# Substitutions in an antibody Fv against a DUF6892 protein

The target is a DUF6892 domain-containing protein from Pseudomonadota.

Target sequence: MNDNLKLLVLGWLYLEDEMIKSQLDNIHAMGFQDLIYGDNKKYAWFACIPEVRERILAIEISDKQLARVDYLSGECCDTHSMIMPNWDGTGDEFDLESFEGIEKLTNLKCLELLQLEKVIDGHKLLEMQLTEINSCEGLSDAIVIELERRGVVFS

Starting Fv, numbered sequentially along each chain: VH: EVQLVESGGGLVKPGGSLRLSCAASGFHFRYKFMNWVRQAPGKGLEWVGRINPGSNNPPTDYAAPVKGRFTISRDDSKNTLYLQMNSLKSEDTAVYYCTTDISISSSGSYKQYWGQGTLVTVSS VL: QSVLTQPPSVSGAPGQRVTISCTGSSSNIVDRYLIYWYQQLPGTAPKLIIYGNSNRPSGVPDRFSASKSGPSASLAITGLQAEDEADYYCQSGGSIFVKVSVFGTGTKVTVL

Predicted structure:
Amino acid sequence: MNDNLKLLVLGWLYLEDEMIKSQLDNIHAMGFQDLIYGDNKKYAWFACIPEVRERILAIEISDKQLARVDYLSGECCDTHSMIMPNWDGTGDEFDLESFEGIEKLTNLKCLELLQLEKVIDGHKLLEMQLTEINSCEGLSDAIVIELERRGVVFS
Amino acid sequence: EVQLVESGGGLVKPGGSLRLSCAASGFHFRYKFMNWVRQAPGKGLEWVGRINPGSNNPPTDYAAPVKGRFTISRDDSKNTLYLQMNSLKSEDTAVYYCTTDISISSSGSYKQYWGQGTLVTVSS
Amino acid sequence: QSVLTQPPSVSGAPGQRVTISCTGSSSNIVDRYLIYWYQQLPGTAPKLIIYGNSNRPSGVPDRFSASKSGPSASLAITGLQAEDEADYYCQSGGSIFVKVSVFGTGTKVTVL
């Protein structure tokens, strides 16, 4: 699964799955925010914390957990806030670059608020059962036309 | 267009109960964190509580003055947020707003919606 | 028991600069969380004017700016105009580690 896609999936599962929530809470409890805020400051104010990103991406997600994901959004995501505590939704650090692994989200219906201009494999969305794509940018016109032809609502 | 419309405000005696509703339209209510915020007449804003999105039994969080007395719930099939207020006190007198959390798109725009408010008066 | 303290009022003549502080009862409430600013005109719902510490929503004039340093955040209004007379609130939010949200005590801006 593409790393930035996995971060979005884990961000949604944080709200829906107690095992994922517990693993993310344990990573947060290690106190890596102190590398930005503490006396042992290592990273700049708006920097990502690589130690947090690595640990979050090491979390394994079961097929049963993946089946619970029906929505992905680029808005305020808890995994993003753990990795980049001062992240405000701007910049491109968490923009999707690939839909690799998206086919494992067998119940995914809606995408919202995603910047997709860097995505190289947008055709993978044609293999999904999406019903809506809302406020997303950068998907190629050819893919948009075909998704609309198949009944996907863009707004 | 996005709309949040609060209703159910009114006059109630101390110790009484009241249920507020917030009807949502024009956005995907099911996926949004929702909040109640109140403002006593001539006073500042006070966050009351929040309910997570998600399926069954979404988590809620409350400000200390209302914890144990107020309950936030949602009905995603009706796009409606609720605030059940029990054991009401005179200090609960306020305009109650429903709001979304602030959503920031990857293109840098923001979204937050507020209702018009509904007045709750707790008085003998 | 987190509190965001603002001055009760500030005032300025048209064209002047005013600043509004927002200081946490502990350094964590401001330092580790995103700060938002709202303008509330009389008889209306609050309007977001700053999100994510320093960003302006579309349609908010560039004479509004904000910054954050340590336990304190600040909103500045330059080129003060009559329509800027309102109540202003900071808010701490946007983190999974703060289960509650906190508004500041509020500041009335008066244009002289």

All structures and effects on binding described here are a prediction model's presumably reasonable guesses, not measurements.

## Mutant 1: VL D31Y

VL Asp31, in CDR-L1, only grazes target Tyr37 and Trp45. With D31Y, the mutant ranks about level with the starting design, which remains the template. The tyrosine rests against both aromatic side chains, but the added contact brings no evident advantage.

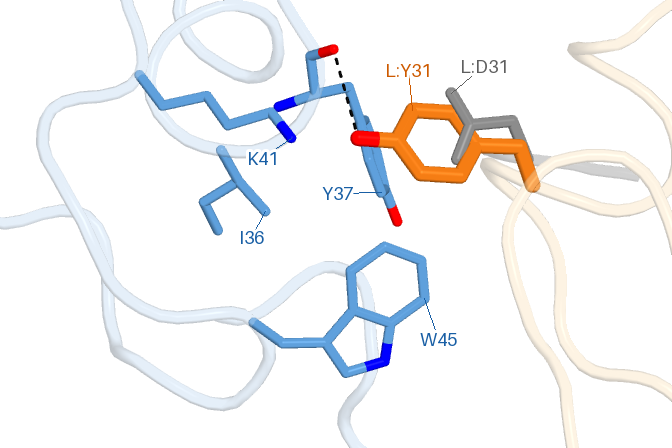
VL D31Y near target Tyr37 and Trp45, with the old side chain gray, the new one orange and target residues blue. The close-ups each come from a single predicted structure, whose polar contacts are dashed; a bond that most other predictions lack is treated as absent in the text.

## Mutant 2: VL F97S

F97S removes a CDR-L3 ring that lies against His28 and Met82, both in target helices. The substitution is computed to be unfavorable. Serine keeps only a faint contact with target His28 and is probably too small to cover this surface.

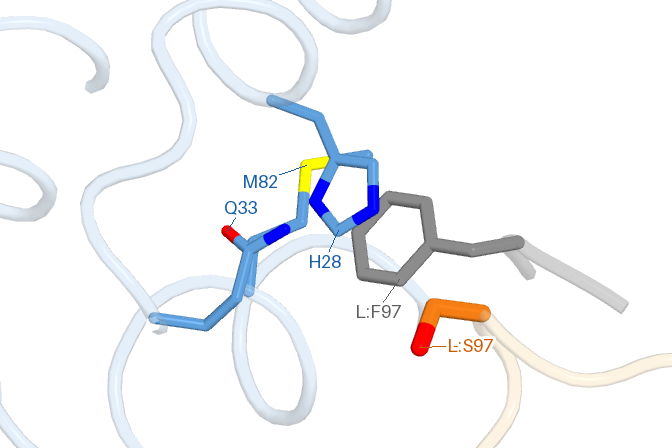
VL F97S with target His28, Gln33 and Met82.

## Mutant 3: VL I96H

The neighboring VL Ile96 sits against target Tyr14, Asp78 and Met82. I96H leaves the ranking essentially unchanged and is not kept. In the new pose, histidine meets target Cys76 instead, which may offset the contacts given up.

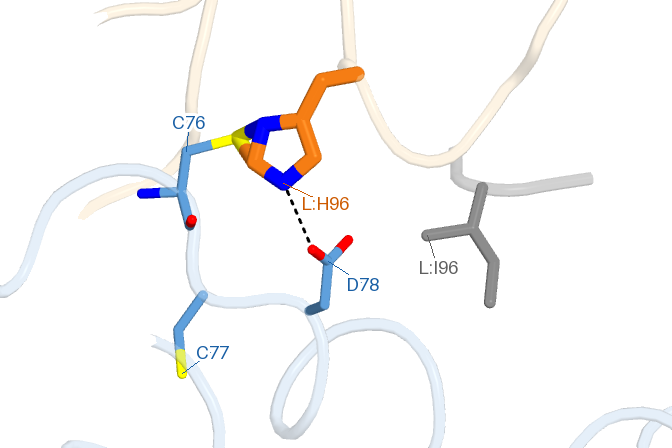
VL I96H near target Cys76, Cys77 and Asp78, with the old binder overlaid on the new pose.

## Mutant 4: VH S103F

In CDR-H3, VH Ser103 nestles against target loop residue Glu75 and hydrogen-bonds to it. The S103F mutant ranks lower than the template. Its binding geometry cannot be predicted reliably, but phenylalanine lacks the bonding hydroxyl, and its bulk may crowd the loop.

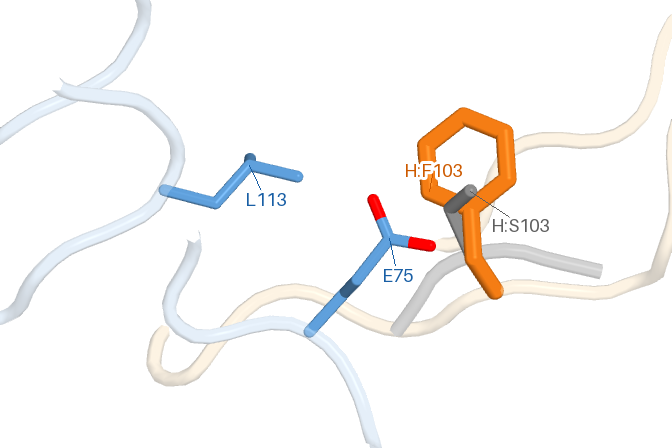
VH S103F with target Glu75 and Leu113.

## Mutant 5: VL F97H

F97H puts a more polar ring where VL Phe97 contacts target His28 and Met82. It is computed to be roughly neutral, and the template keeps phenylalanine. Histidine retains the contact with target His28 and trades Met82 for Ser81. Taken with F97S, this suggests that a ring-sized side chain matters more here than strict hydrophobicity.

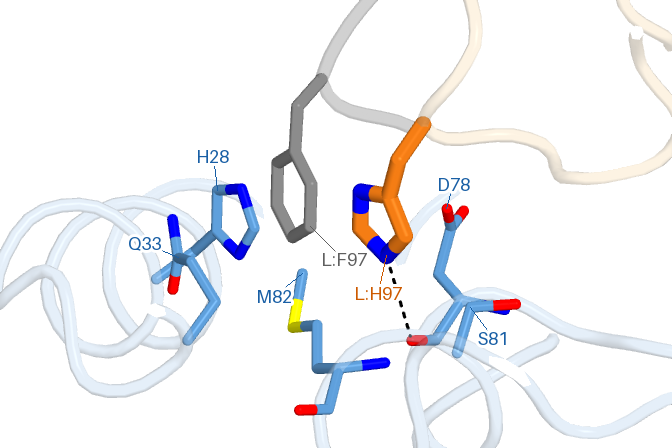
VL F97H beside target His28, Ser81 and Met82.

## Mutant 6: VH S105K

VH Ser105, in CDR-H3, leans on target Leu113. With the long, positive side chain introduced by S105K, the mutant ranks far lower. No dependable pose emerges, so the cause is uncertain. Lysine may simply lack room, even on a target rich in acidic residues.

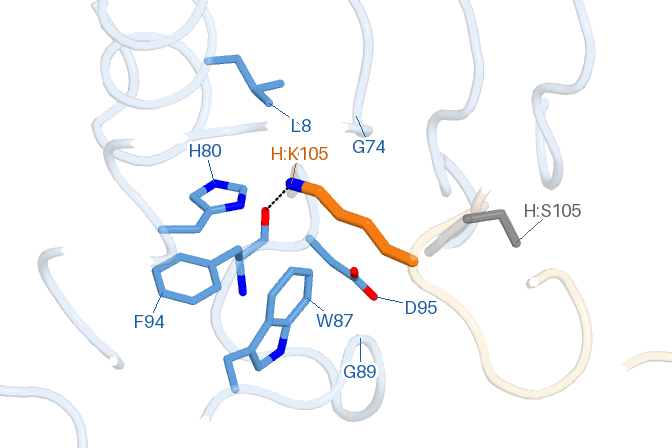
VH S105K among target Gly74, Trp87, Gly89 and Asp95.

## Mutant 7: VH K32E

K32E reverses the charge of a CDR-H1 lysine that forms salt bridges with target Glu75 and Glu112. This is computed to be strongly unfavorable. The complex is too uncertain to read contacts from, but glutamate would be expected to turn attraction to those acids into repulsion.

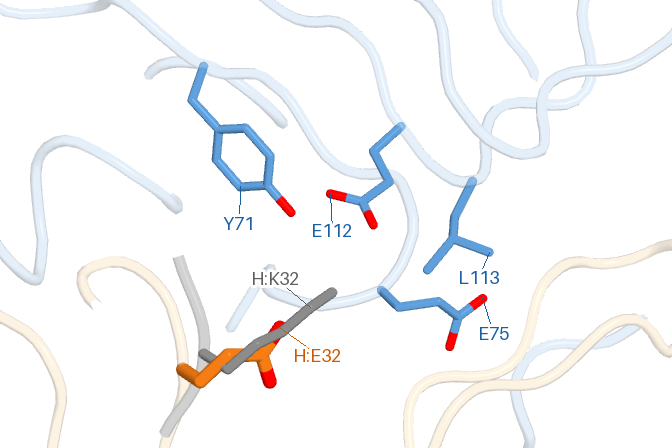
VH K32E with target Tyr71, Glu75, Glu112 and Leu113.

## Mutant 8: VH S55D

VH Ser55, in CDR-H2, hydrogen-bonds to target Glu16 through both backbone and side chain. S55D ranks lower than the template. The aspartate finds no consistent partner, plausibly because its negative charge keeps it away from that glutamate.

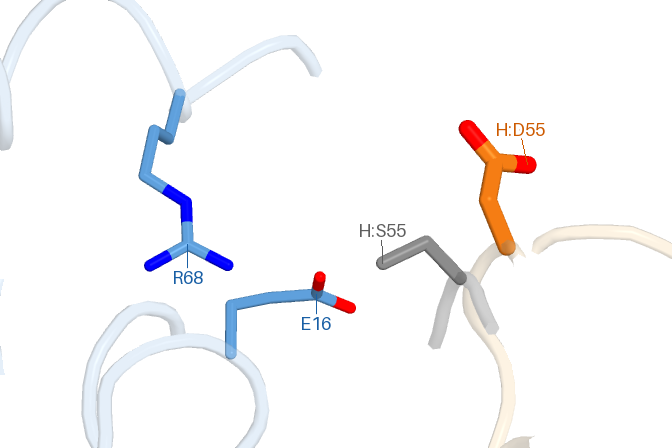
VH S55D near target Glu16 and Arg68.

## Mutant 9: VH S105G

S105G removes the side chain of VH Ser105, the residue resting on target Leu113. The mutant ranks higher and becomes the template. Glycine only brushes target Gly74, Gly89 and Leu113, while VL Asp31 now settles against target Trp45. Considering S105K too, a likely explanation is that this spot is cramped, and that glycine's small size or backbone freedom lets CDR-H3 fit more easily.

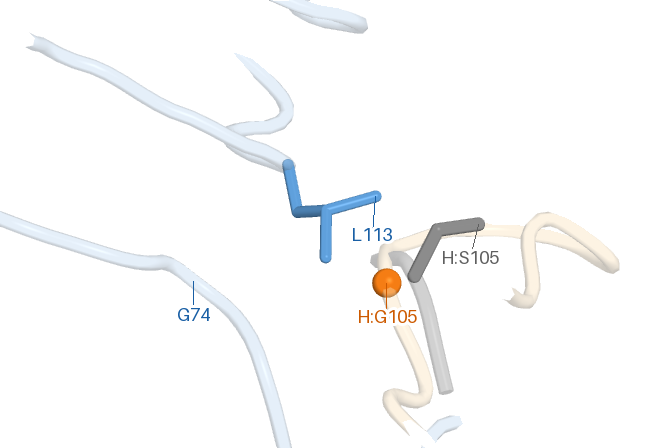
VH S105G with target Gly74 and Leu113.

## Mutant 10: VL D31Y on the S105G template

In this template, VL Asp31 lies against target Trp45. D31Y again makes no appreciable difference to the ranking and is set aside. Tyrosine contacts target Tyr37 and Trp45 and hydrogen-bonds to the Tyr37 backbone. VH Pro53 also gains contact with target Trp12, and VL Phe97 with target Tyr14 and Asp78. A fuller-looking interface does not necessarily rank higher.

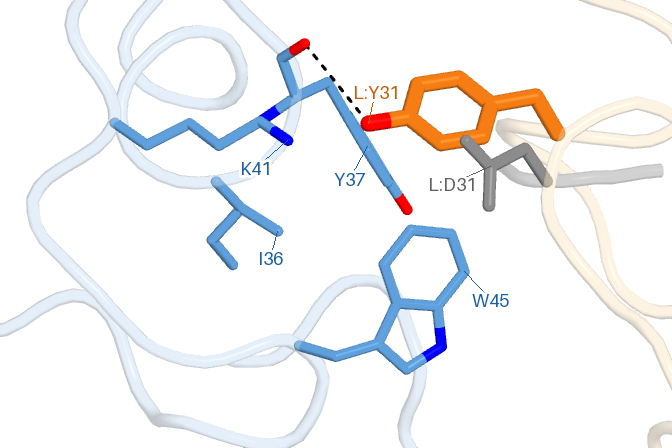
VL D31Y with target Ile36, Tyr37, Lys41 and Trp45.

## Mutant 11: VL I96V

I96V shortens VL Ile96, which now touches target Tyr14 and Asp78. The computed effect is about neutral, so isoleucine stays. Valine keeps both partners and adds a hydrogen bond from its backbone to target Asp78. Elsewhere, VL Lys68 meets target Trp45 and VL Leu34 leaves target Asp88. With histidine also tolerated, this position appears permissive.

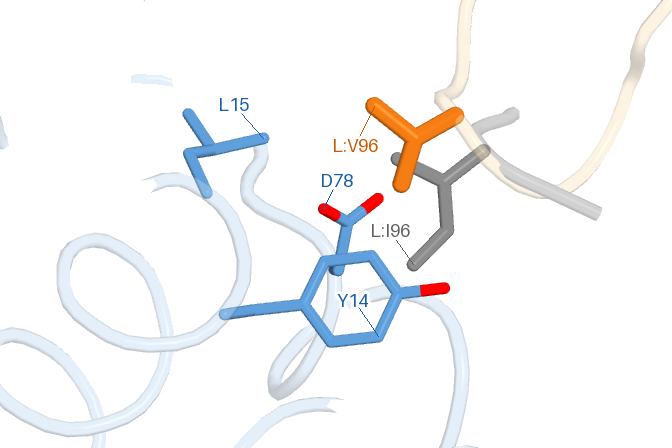
VL I96V beside target Tyr14, Leu15 and Asp78.

## Mutant 12: VL D31E

D31E keeps the charge of VL Asp31, which contacts target Trp45, but adds a methylene group. The substitution is computed to be favorable and joins VH S105G in the template. Glutamate only skims target Tyr37 and Trp45. VL Lys68 gains contact with target Trp45 and VL Leu34 loses target Asp88, but the same shifts accompany the neutral I96V. The contacts therefore do not explain the gain.

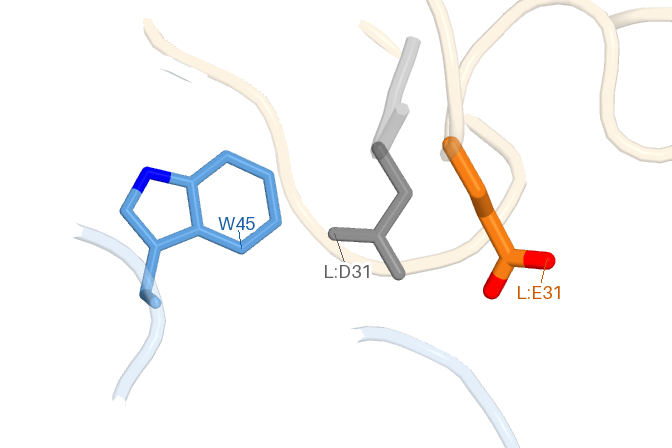
VL D31E next to target Trp45.

## Mutant 13: VH H28L

VH His28, in CDR-H1, hydrogen-bonds to target strand residues Glu132 and Asn134 and lies against the former. With H28L, the mutant ranks far higher and is adopted as the template.

Leucine rests on target Glu112 and Glu132. VH Tyr31 gains packing and a hydrogen bond with target Asp70, and VH Lys111 reaches target Leu113, although VH Lys32 loses its salt bridge to target Glu75. Leucine may suit the nonpolar stems of the glutamates and allow nearby binder residues to seat better. Histidine's hydrogen bonds may have been worth little, since such bonds compete with water.

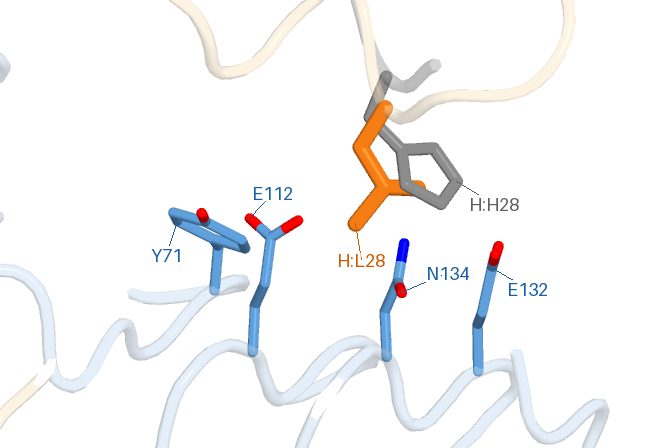
VH H28L with target Tyr71, Glu112, Glu132 and Asn134.

## Mutant 14: VL N55R

VL Asn55, in CDR-L2, makes only marginal contact with target Asp88 and Thr90. N55R ranks on a par with the template and is not retained. Arginine lies along both loop residues but forms no salt bridge, so its extra contact may do little more than repay the cost of ordering a flexible side chain.

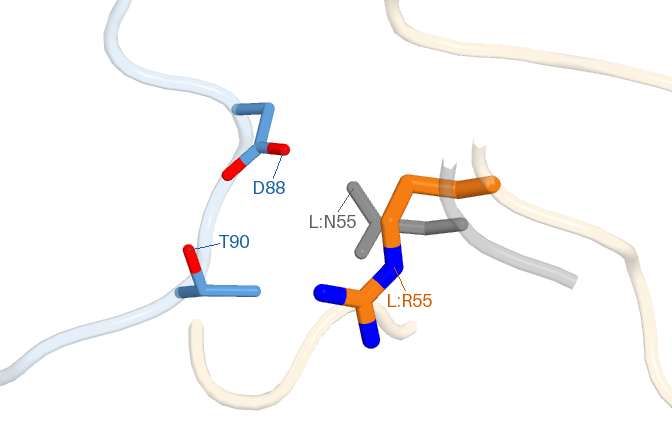
VL N55R near target Asp88 and Thr90.

## Mutant 15: VH S107V

S107V replaces a CDR-H3 serine that lightly touches target Gly89, Gln115 and Glu137. The ranking holds about steady, and the template is unchanged. Valine fits against target Leu113, Leu114, Gln115 and Glu137. VH Lys32 regains its salt bridge to target Glu75 and VH Ile104 meets target Asp88, but VH Lys111 loses its bridge to target Glu112. These changes may cancel out.

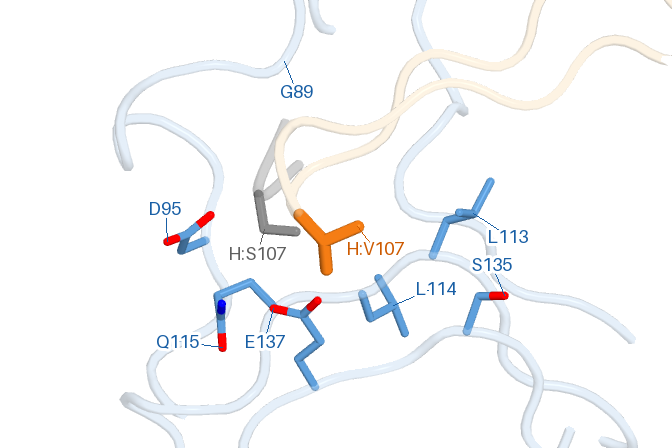
VH S107V among target Leu113, Leu114, Gln115 and Glu137.

## Mutant 16: VH S106R

VH Ser106 sits loosely among target loop residues, including Gly91, Asp95 and Gln115. S106R is computed to be neither favorable nor unfavorable and is not carried forward. Arginine forms a salt bridge with target Asp95, hydrogen-bonds to the backbones of Thr90 and Gly91, and contacts Asp92 and Gln115. Meanwhile, VH Lys111 loses contact with target Leu113. That loss, along with the cost of stripping water from charged groups, may absorb the benefit.

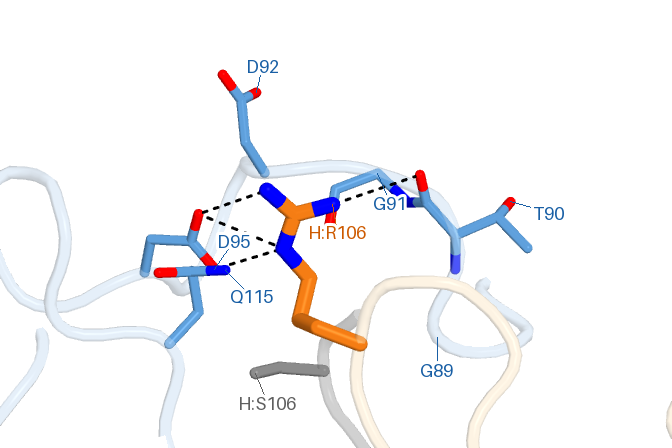
VH S106R near target Thr90, Gly91, Asp92 and Asp95, with the old binder overlaid on the new pose.

## Mutant 17: VL L34R

VL Leu34, in CDR-L1, scarcely reaches target Trp87. The L34R mutant ranks about the same as the template, which keeps leucine. Arginine hydrogen-bonds to target Ser81 and the Trp87 backbone, and VL Asn55 gains contact with target Asp88. The new bonds may merely replace ones made with water.

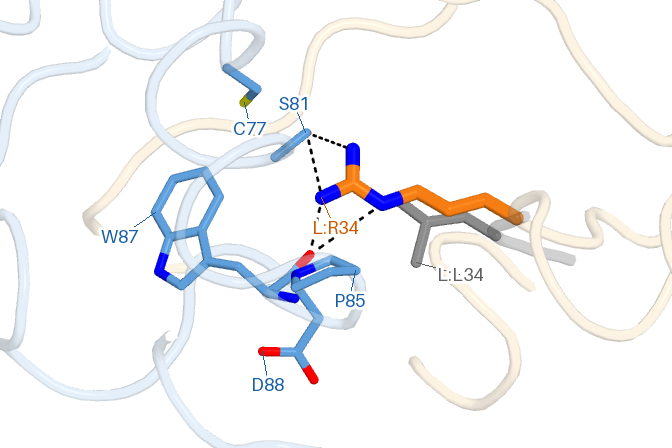
VL L34R with target Ser81, Trp87 and Asp88.

## The design with VH H28L, VH S105G and VL D31E

The best design carries these three substitutions. It ranks far higher than the starting Fv, and its interface is predicted with confidence.

Final sequence: VH: EVQLVESGGGLVKPGGSLRLSCAASGFLFRYKFMNWVRQAPGKGLEWVGRINPGSNNPPTDYAAPVKGRFTISRDDSKNTLYLQMNSLKSEDTAVYYCTTDISIGSSGSYKQYWGQGTLVTVSS VL: QSVLTQPPSVSGAPGQRVTISCTGSSSNIVERYLIYWYQQLPGTAPKLIIYGNSNRPSGVPDRFSASKSGPSASLAITGLQAEDEADYYCQSGGSIFVKVSVFGTGTKVTVL

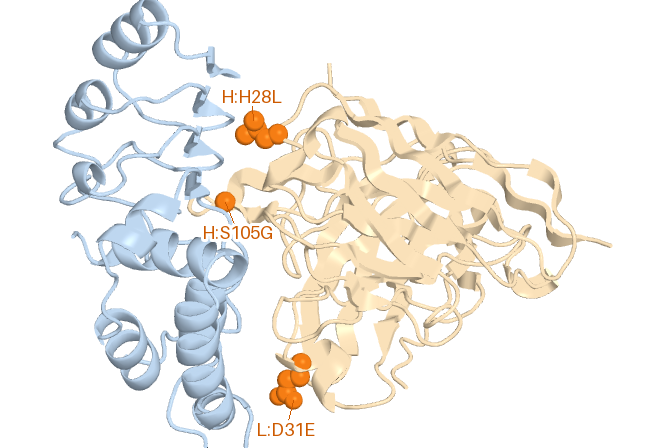
The final complex, with the target pale blue, the binder pale orange and side chains that differ from the start as orange spheres.

## What this target wants from a binder

The predictions favor a CDR-H1 that combines nonpolar packing with positive charge. VH Leu28, the source of the largest gain, lies on target Glu112 and Glu132, while VH Lys32 forms a salt bridge to Glu112. VH Arg30 pairs with target Asp70, VH Tyr31 covers target Trp12, Tyr71 and Cys110, and VH Phe33 meets target Leu15, although no mutant tests these three positions.

In CDR-H3, the predictions favor small residues at two sites: VH Ser103, which hydrogen-bonds to target Glu75, and VH Gly105. The modelled loop is also held by backbone hydrogen bonds from VH Ile104 and Gly108 to target Cys76 and Gly89, and by a salt bridge between VH Lys111 and target Glu112.

In VL, they favor a ring at position 97 against target His28, and glutamate over aspartate at position 31, which rests on target Tyr37 in the final model. Beside it, the untested VL Arg32 pairs with target Asp34. VL position 96 accepts isoleucine, valine or histidine.

The predictions argue against acids at VH 32 or 55, which start out facing target glutamates, against bulky side chains at VH 103 or 105, and against shrinking VL 97 to serine. Extra contacts from arginine at VL 34, VL 55 or VH 106, tyrosine at VL 31 or valine at VH 107 are tolerated, but bring no clear gain in predicted binding.